# Editing a minibinder against casein kinase I

The target is casein kinase I, a eukaryotic serine/threonine protein kinase. The site spans strands, loops and helices, mixing nonpolar patches with charged side chains and exposed backbone.

Target sequence: MKSSELRVGGQYILGGKIGNGSFGEIFLGTNSQTKDEVAIKLEHVRSRHQQLMSEAKIYSYLQGHSGIPNIHWTGIEGDYHVLVMDLLGPSLEDLFTFCSRTFTLKTCLMLFDQIITKLEFIHNEGFIHRDIKPDNFLIGLGRKANIIYIIDFGLAKRYKDYRLGTHIPYRDGKTLTGTARYASINTHMGIEQSRRDDLEGLAYVMIYFLKGVLPWQGLRAYNKKEKYARIMQCKVETIPENLCSRCPVEFLNLLNYTRALKFTEKPDYVYFKKMFKELFFRENFQYDNIYDWTILNFARDRDRLPRISPSKRVNEESKNR

Starting binder, 63 residues with four helices: MKTLKELFKENPPRLEYFLRFLLDLAESEVAKELKSNPENQKFYEKQYEEIEKEAERRRRDDD

Folding the sequences together gives this model.
């Protein structure tokens, strides 16, 4: 029955589903008092992978940094853990699809500059994300439409002891955590993740954006274990120079660097940020907040010209449905 | 665009939300600057052509 409203936290009206997190569903919501729109994440209280409250604590810890969503409310409603947070724009995966599943080098480099900065911040605060993928980077809304946000800390982990500052110990025998397409080779091998693995994931995301595909997409297998093994084997057997073919050499340098990092080694975020900025300026690009989707949207808006000026005529609208 | 419609076909609120984002983006300060400056339009048309060329390259690869 459509006439009844579903409410969480007293004042938030639950709307339509707009996505999925690692273990939960994400909905549009409306603050009934202010009319502000929000995002609402729900996780069933009997879920085998109860992570929403831990995720909420990580968001709260990271508050105040550009590119981290604000939390508005958290609690339990009926059978669900609830997290209410900033409503953001589309994910980079959705924007990638909108752009015909390719990004220009300019867009890739603008994204890298922001994403590496966000990873540096998260890592310096003692956390690793463990699920770096395009779906977990959202663009902002309104005045924030040029800002990239990182979301979904449901798989995140503290890698550094808060009091002592010591790195977590090396371990193996772990099952894969995260998304196989972007997982590091070490993660496939069952090795505990550390900062290096977030960066190897970023390297795969950047290559994916520029080339449109990774060689281990679409591999067939009859079960998940075999599929993950085939994906890992493809990553190991793909020569980095071939993976990064027709990419600027900086992409190859990044991939090789991330694969060479030791378990506890602090990545040199500043070096790679500088390297990619030098490429950006060498290509004569400008940091003007114009992404590929900005341009494509403008082109489509222009083609939908509102008015046929002179008095009458039938026209091109039938062609541009 | 065909791919985009299929991605959101079974999730009308997500498609509606994405379309709202595109409309809001068209009214952004960045879009206004694009519309007001002919040199931006020229640069923009060049970028659009690059996007279309890359999309055509991928379509030639059968997957």
């Amino acid at each position: 029955m459509k006439s009844s409203e579903l409410r969480v936290g007293g004042q938030y009206i639950l709307g339509g589903k707009i996505g999925n997190g690692s273990f939960g569903e994400i909905f549009l919501g409306t603050n009934s008092q202010t009319k502000d729109e929000v995002a609402i994440k729900l996780e069933h209280v009997r879920s085998r992978h109860q992570q929403l409250m831990s995720e909420a604590k990580i968001y709260s810890y990271l508050q105040g940094h550009s590119g981290i969503p604000n939390i508005h409310w958290t609690g339990i409603e009926g059978d669900y853990h609830v997290l209410v947070m900033d409503l953001l724009g589309p994910s980079l995966e959705d924007l990638f699809t909108f752009c015909s599943r390719t990004f220009t080098l300019k867009t890739c480099l603008m994204l890298f500059d922001q994403i590496i900065t966000k990873l540096e911040f998260i890592h310096n605060e003692g956390f690793i994300h463990r699920d770096i993928k395009p779906d977990n980077f959202l663009i902002g809304l309104g005045r924030k439409a040029n800002i990239i946000y990182i979301i979904d800390f449901g798989l995140a982990k503290r890698y550094k002891d808060y009091r002592l500052g010591t790195h977590i110990p090396y371990r193996d025998g772990k099952t894969l955590t995260g998304t196989a397409r972007y997982a590091s080779i070490n993660t496939h091998m069952g090795i505990e993740q550390s900062r290096r693995d977030d960066l190897e994931g970023l390297a795969y995301v950047m290559i994916y954006f520029l080339k449109g595909v990774l060689p281990w997409q679409g591999l067939r297998a009859y079960n998940k274990k075999e599929k993950y093994a085939r994906i890992m084997q493809c990553k190991v057997e793909t020569i980095p120079e071939n993976l990064c073919s027709r990419c600027p050499v900086e992409f190859l340098n990044l991939l090789n660097y991330t694969r060479a990092l030791k378990f506890t080694e602090k990545p040199d975020y500043v070096y790679f940020k500088k390297m990619f900025k030098e490429l950006f300026f060498r290509e004569n690009f400008q940091y003007d907040n114009i992404y590929d989707w900005t341009i494509l949207n403008f082109a489509r808006d222009r083609d939908r010209l509102p008015r046929i000026s002179p008095s009458k005529r039938v026209n091109e609208e039938s062609k541009n449905r | 665009m065909k791919t985009l419609k299929e991605l959101f076909k079974e999730n009308p609120p997500r498609l509606e939300y994405f379309l709202r984002f595109l409309l809001d983006l068209a009214e952004s300060e960045v879009a206004k600057e694009l519309k007001s400056n002919p040199e931006n339009q020229k640069f923009y048309e060049k970028q659009y052509e690059e996007i279309e060329k890359e999309a055509e390259r991928r379509r030639r690869d059968d997957d």

All structures here are predicted, and each verdict on binding is computed from a modelled interface rather than measured. Every edit is made in the binder.

## L22→Q + A26→H

Problem: What happens when two nonpolar residues in helix 2 become polar?

Solution: The variant is a far poorer predicted binder than the start. Binder L22 lies against target F98 and N297, while A26 only grazes the target. Glutamine probably suits that aromatic neighbor less well, but no reliable pose emerges to confirm this.

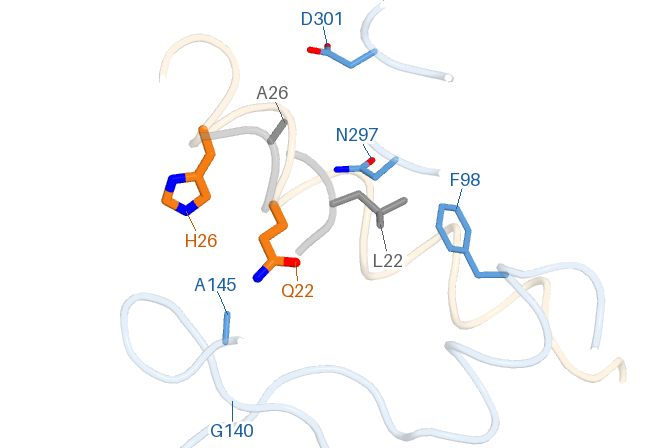
L22→Q + A26→H laid onto the earlier pose near target F98, N297 and D301, with old side chains gray, new ones orange and target residues blue. In every panel, a dashed line is a polar contact in that particular model; only those that persist from model to model count as bonds in the text.

## R14→M + R58→W

Problem: How does the starting design respond to hydrophobic replacements for arginines in helices 2 and 4?

Solution: The calculation disfavors them. Binder M14 still touches target I18 but cannot keep arginine's salt bridge to D94. Binder W58 retains contact with target T102 but loses the hydrogen bond to the K211 backbone. Either lost polar interaction could explain the result.

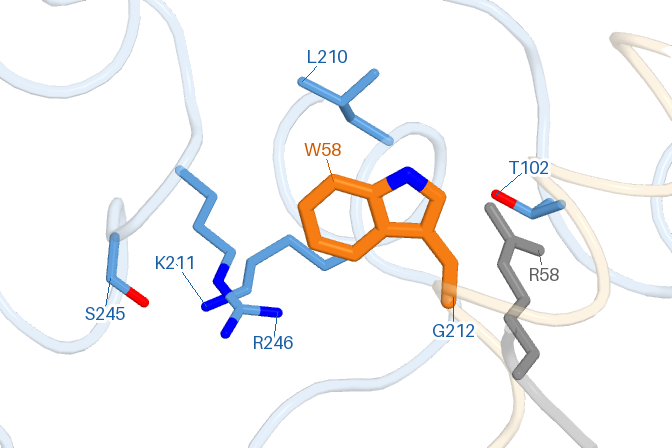
R58→W near target T102, K211 and G212, with the old binder laid onto the new pose.

## F8→S + A55→S

Problem: What do serines do at these positions in helices 1 and 4?

Solution: They bring a predicted loss. Binder F8 rests against target D94, whereas S8 finds no lasting partner, and binder L4 and L7 lose target F98 and T97. Position 55 stays marginal either way, suggesting that loosening helix 1 is the main cost.

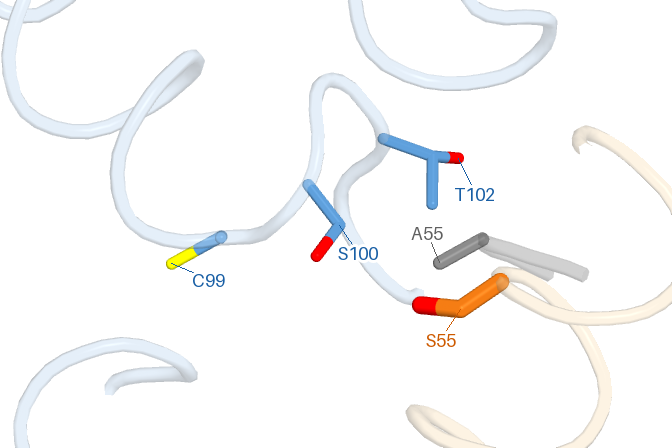
A55→S beside target C99, S100 and T102.

## L22→V + Y44→F

Problem: Suppose a helix 2 leucine shortens and a helix 4 tyrosine sheds its hydroxyl. What follows?

Solution: The pair is predicted to destabilize the complex, and its placement is uncertain. Valine may fall short of target F98 and is less suited to helices than leucine. Phenylalanine keeps the ring that meets target I295 and F298 but lacks a hydroxyl to bond with the A299 backbone.

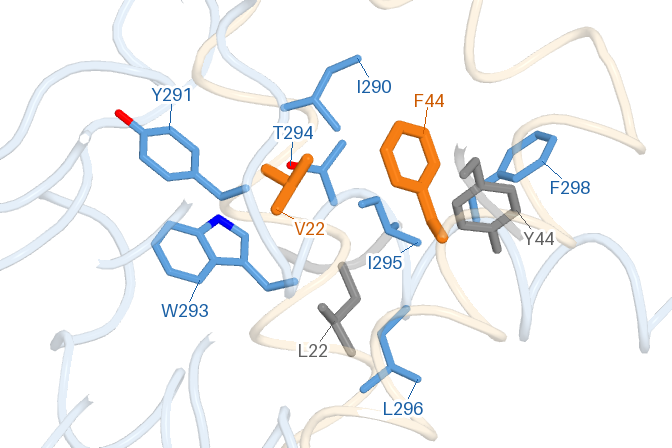
L22→V + Y44→F laid onto the earlier pose near target W293, I295 and F298.

## L22→V + I51→V

Problem: How does L22→V fare alongside a valine in helix 4?

Solution: This variant is also a poorer predicted binder than the start. Binder I51 touches target D292, and valine would offer less reach, though the new contacts cannot be placed reliably. The shared L22→V edit is a suspect, but neither variant isolates it.

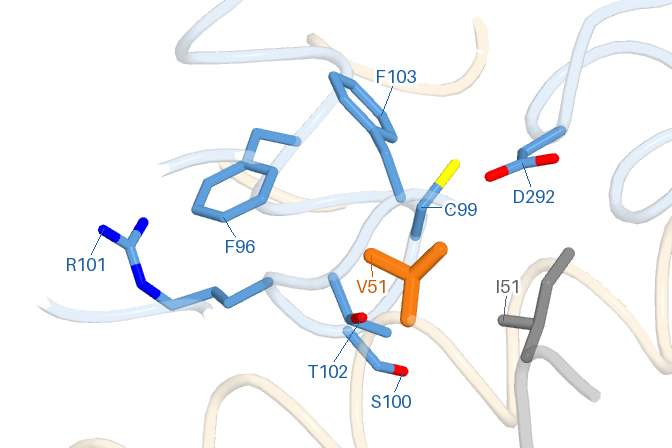
I51→V laid onto the earlier pose near target T102, F103 and D292.

## M1→D + L25→D

Problem: What is the effect of negative charges at the N-terminus and in helix 2?

Solution: The result is a predicted loss. Binder M1 contacts target R300, and binder L25 covers target W293 and N297; the aspartates merely brush those partners. A short carboxylate is probably a poor substitute for leucine beside a tryptophan ring.

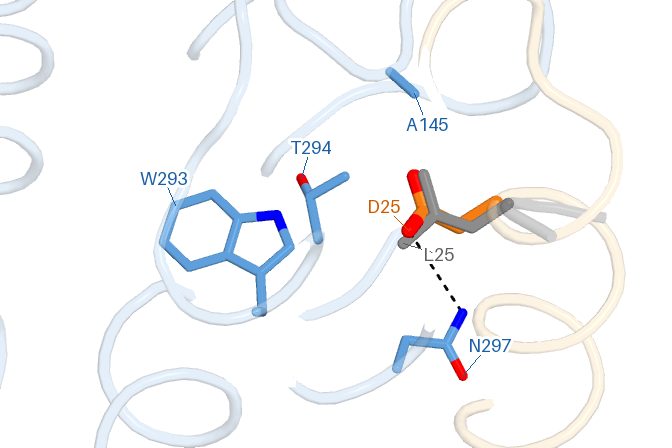
L25→D beside target W293, T294 and N297.

## F21→I + K35→Y

Problem: What if helix 2 gives up an aromatic ring while helix 3 acquires one?

Solution: The calculation strongly disfavors the variant and finds no dependable pose. Binder F21 sits against target P90 and I139, a nonpolar patch that isoleucine may fill less well. Tyrosine also cannot reproduce the salt bridge from binder K35 to target D301, so both edits may contribute.

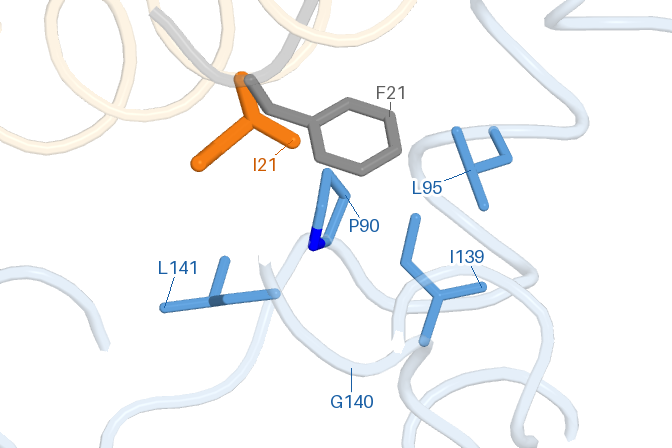
F21→I near target P90, L95 and I139.

## Y17→H + E54→L

Problem: Still working from the start, what comes of a smaller ring in helix 2 and a leucine in helix 4?

Solution: A large predicted gain makes this the best design so far, and both edits carry forward. Binder H17 keeps tyrosine's contact with target L87 and hydrogen bond to the L88 backbone, and touches I18 instead of G89. Binder L54 meets target T104 as well as T102, plausibly because leucine suits the threonine methyl groups.

Elsewhere, binder Q47 gains hydrogen bonds to target K106 and D292, and binder E50 reaches target T104, although binder K35 loses its salt bridge. Helix 4 appears better seated, but neither edit can take sole credit.

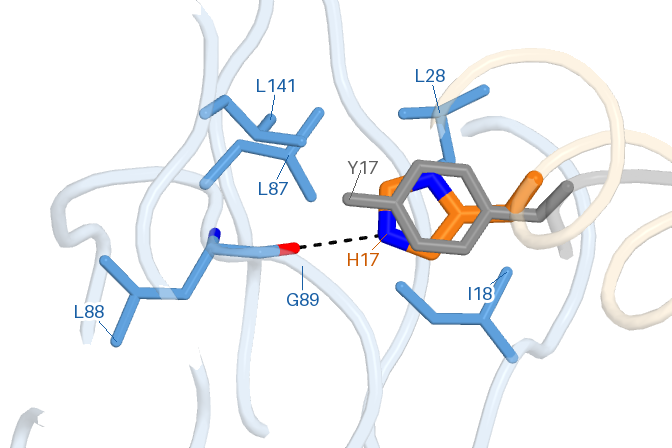
Y17→H beside target I18, L87, L88 and G89.

## E45→R + Y48→F

Problem: How does this new design respond to a charge reversal and a hydroxyl removal in helix 4?

Solution: Predicted binding is essentially unchanged, and the edits are not kept. Binder E45 touches target P306, while R45 has no consistent partner. Binder F48 preserves tyrosine's packing against target I295 and A299, suggesting that the ring matters more than the hydroxyl.

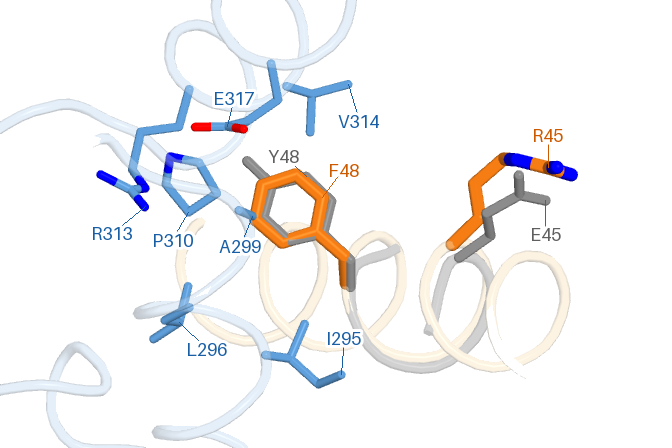
E45→R + Y48→F with target I295, L296, A299 and R313.

## Y44→S + Y48→R

Problem: What happens when two helix 4 tyrosines become serine and arginine?

Solution: The variant is a poorer predicted binder than the best design so far. Binder Y44 leans on target I295, which S44 scarcely reaches. Binder R48 still meets target I295 and A299 but loses L305. Broad rings probably cover this nonpolar surface better.

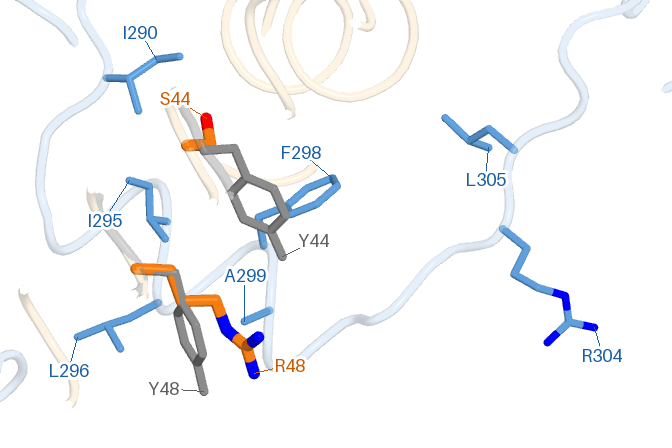
Y44→S + Y48→R near target I295, A299 and L305.

## L7→Y + F43→R

Problem: What do a tyrosine in helix 1 and an arginine in helix 4 change?

Solution: They are predicted to stabilize the complex, and both join the best design so far. Binder Y7 keeps leucine's contact with target T97 and adds packing and a hydrogen bond to D94. Binder R43 touches target Q286, as phenylalanine does, but also hydrogen-bonds to it and forms a salt bridge with D288. Adding polar partners while preserving packing likely explains the gain, though each edit's share is unknown.

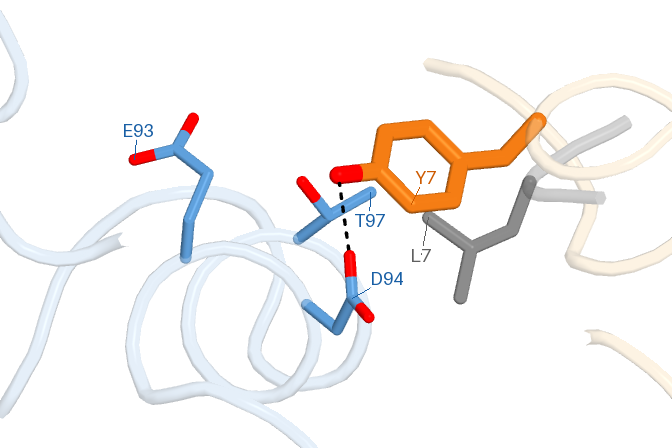
L7→Y beside target E93, D94 and T97.

## R20→H + F21→V

Problem: How do smaller side chains fare at these adjacent helix 2 positions?

Solution: The predicted loss is large, and the binder adopts a different pose. The salt bridge from binder R20 to target E37 disappears with the shorter, mostly neutral histidine. Binder F21 nestles against target P90, I139 and W293, whereas V21 only skims target G142. As with isoleucine, a branched side chain may be unable to replace the ring.

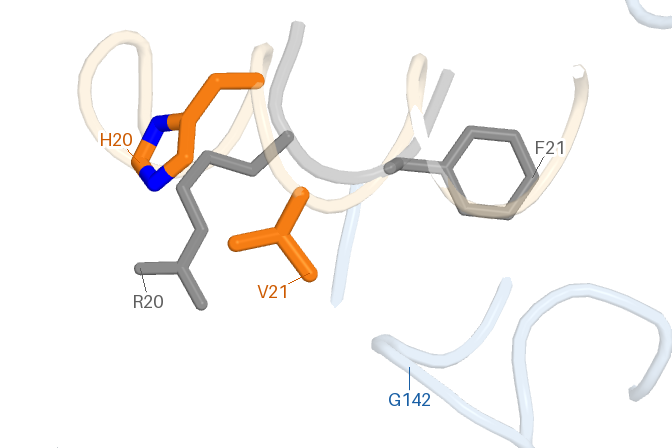
R20→H + F21→V near target G142, with the old binder laid onto the new pose.

## L22→Y + Y48→E

Problem: What results from adding a ring to helix 2 and an acid to helix 4?

Solution: The variant is strongly disfavored by the calculation. The pose shifts, and binder Y22 loses leucine's packing against target F98 and backbone hydrogen bond to N297. Binder E48 forms a salt bridge with target R302 but sits near the like-charged D303 and gives up L296 and A299. Binder Y7 also disengages. Together with the glutamine and valine variants, this suggests that position 22 prefers leucine's particular shape.

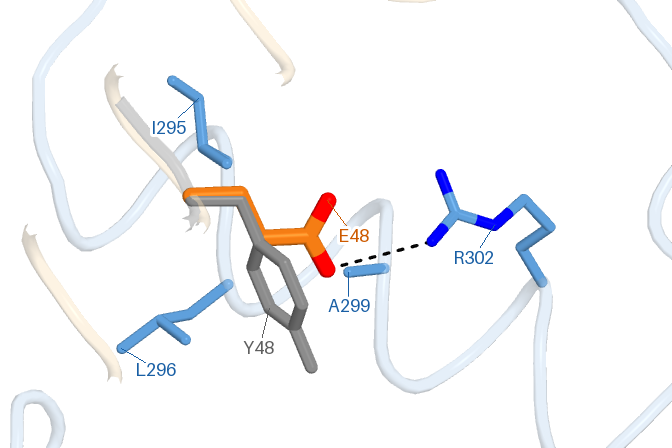
Y48→E beside target I295, L296, A299 and R302.

## F8→I + E50→P

Problem: What follows from isoleucine in helix 1 and proline in helix 4?

Solution: The pair is predicted to destabilize the complex greatly. In a shifted pose, binder position 8 leaves target D94 for target F27, L42 and Y80, and binder Y7 loses its partners. Binder P50 hardly reaches target T104, which E50 contacts. Proline lacks a backbone amide hydrogen and may disturb helix 4, while removing the ring may displace helix 1.

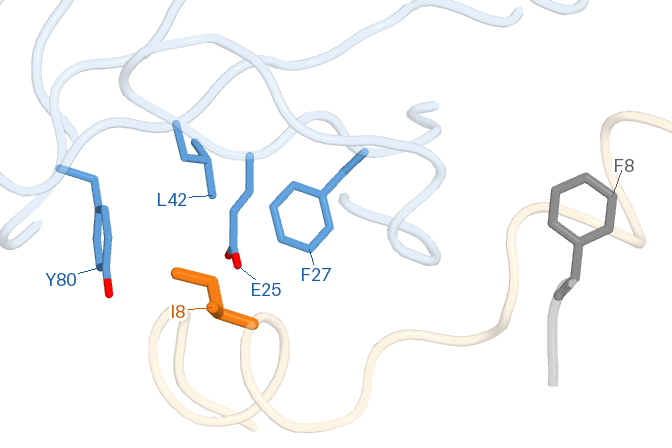
F8→I near target F27, L42 and Y80, with the old binder laid onto the new pose.

## The resulting design and the target's preferences

The overall best carries L7→Y + Y17→H + F43→R + E54→L. It is a far better predicted binder than the start, with a confidently modelled interface.

Final sequence: MKTLKEYFKENPPRLEHFLRFLLDLAESEVAKELKSNPENQKRYEKQYEEIEKLAERRRRDDD

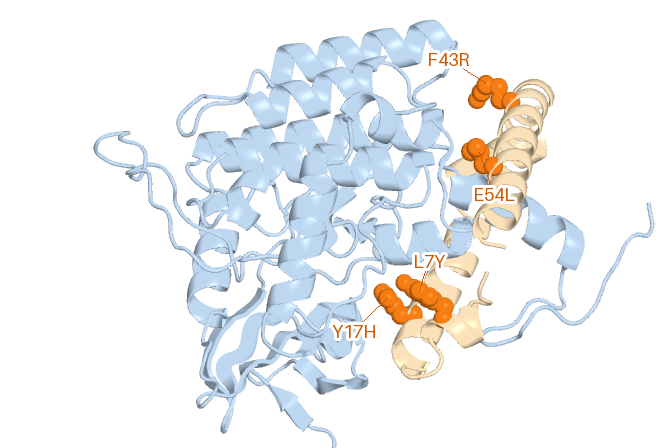
The final complex, with the target pale blue, the binder pale orange and side chains that differ from the start as orange spheres.

Because the edits come in pairs, preferences at single positions are inferences. The predictions favor a hydrophobic face on binder helix 2, with F18, F21, L22 and L25 covering target P90, F98, I139 and W293. Beside it, binder R14 and R20 pair with target D94 and E37, and binder H17 bonds to the target's L88 backbone. In helix 1, aromatic Y7 and F8 meet target D94.

Along helix 4, the predictions favor rings at 44 and 48 over target I295 and A299, leucine at 54 against target T104, arginine at 43 beside target D288, and glutamine at 47 bonding to target K106 and D292. They disfavor shrinking or charging the central hydrophobic residues, removing arginines that have polar partners, and placing proline within a helix. New polar bonds are favored where the existing packing survives.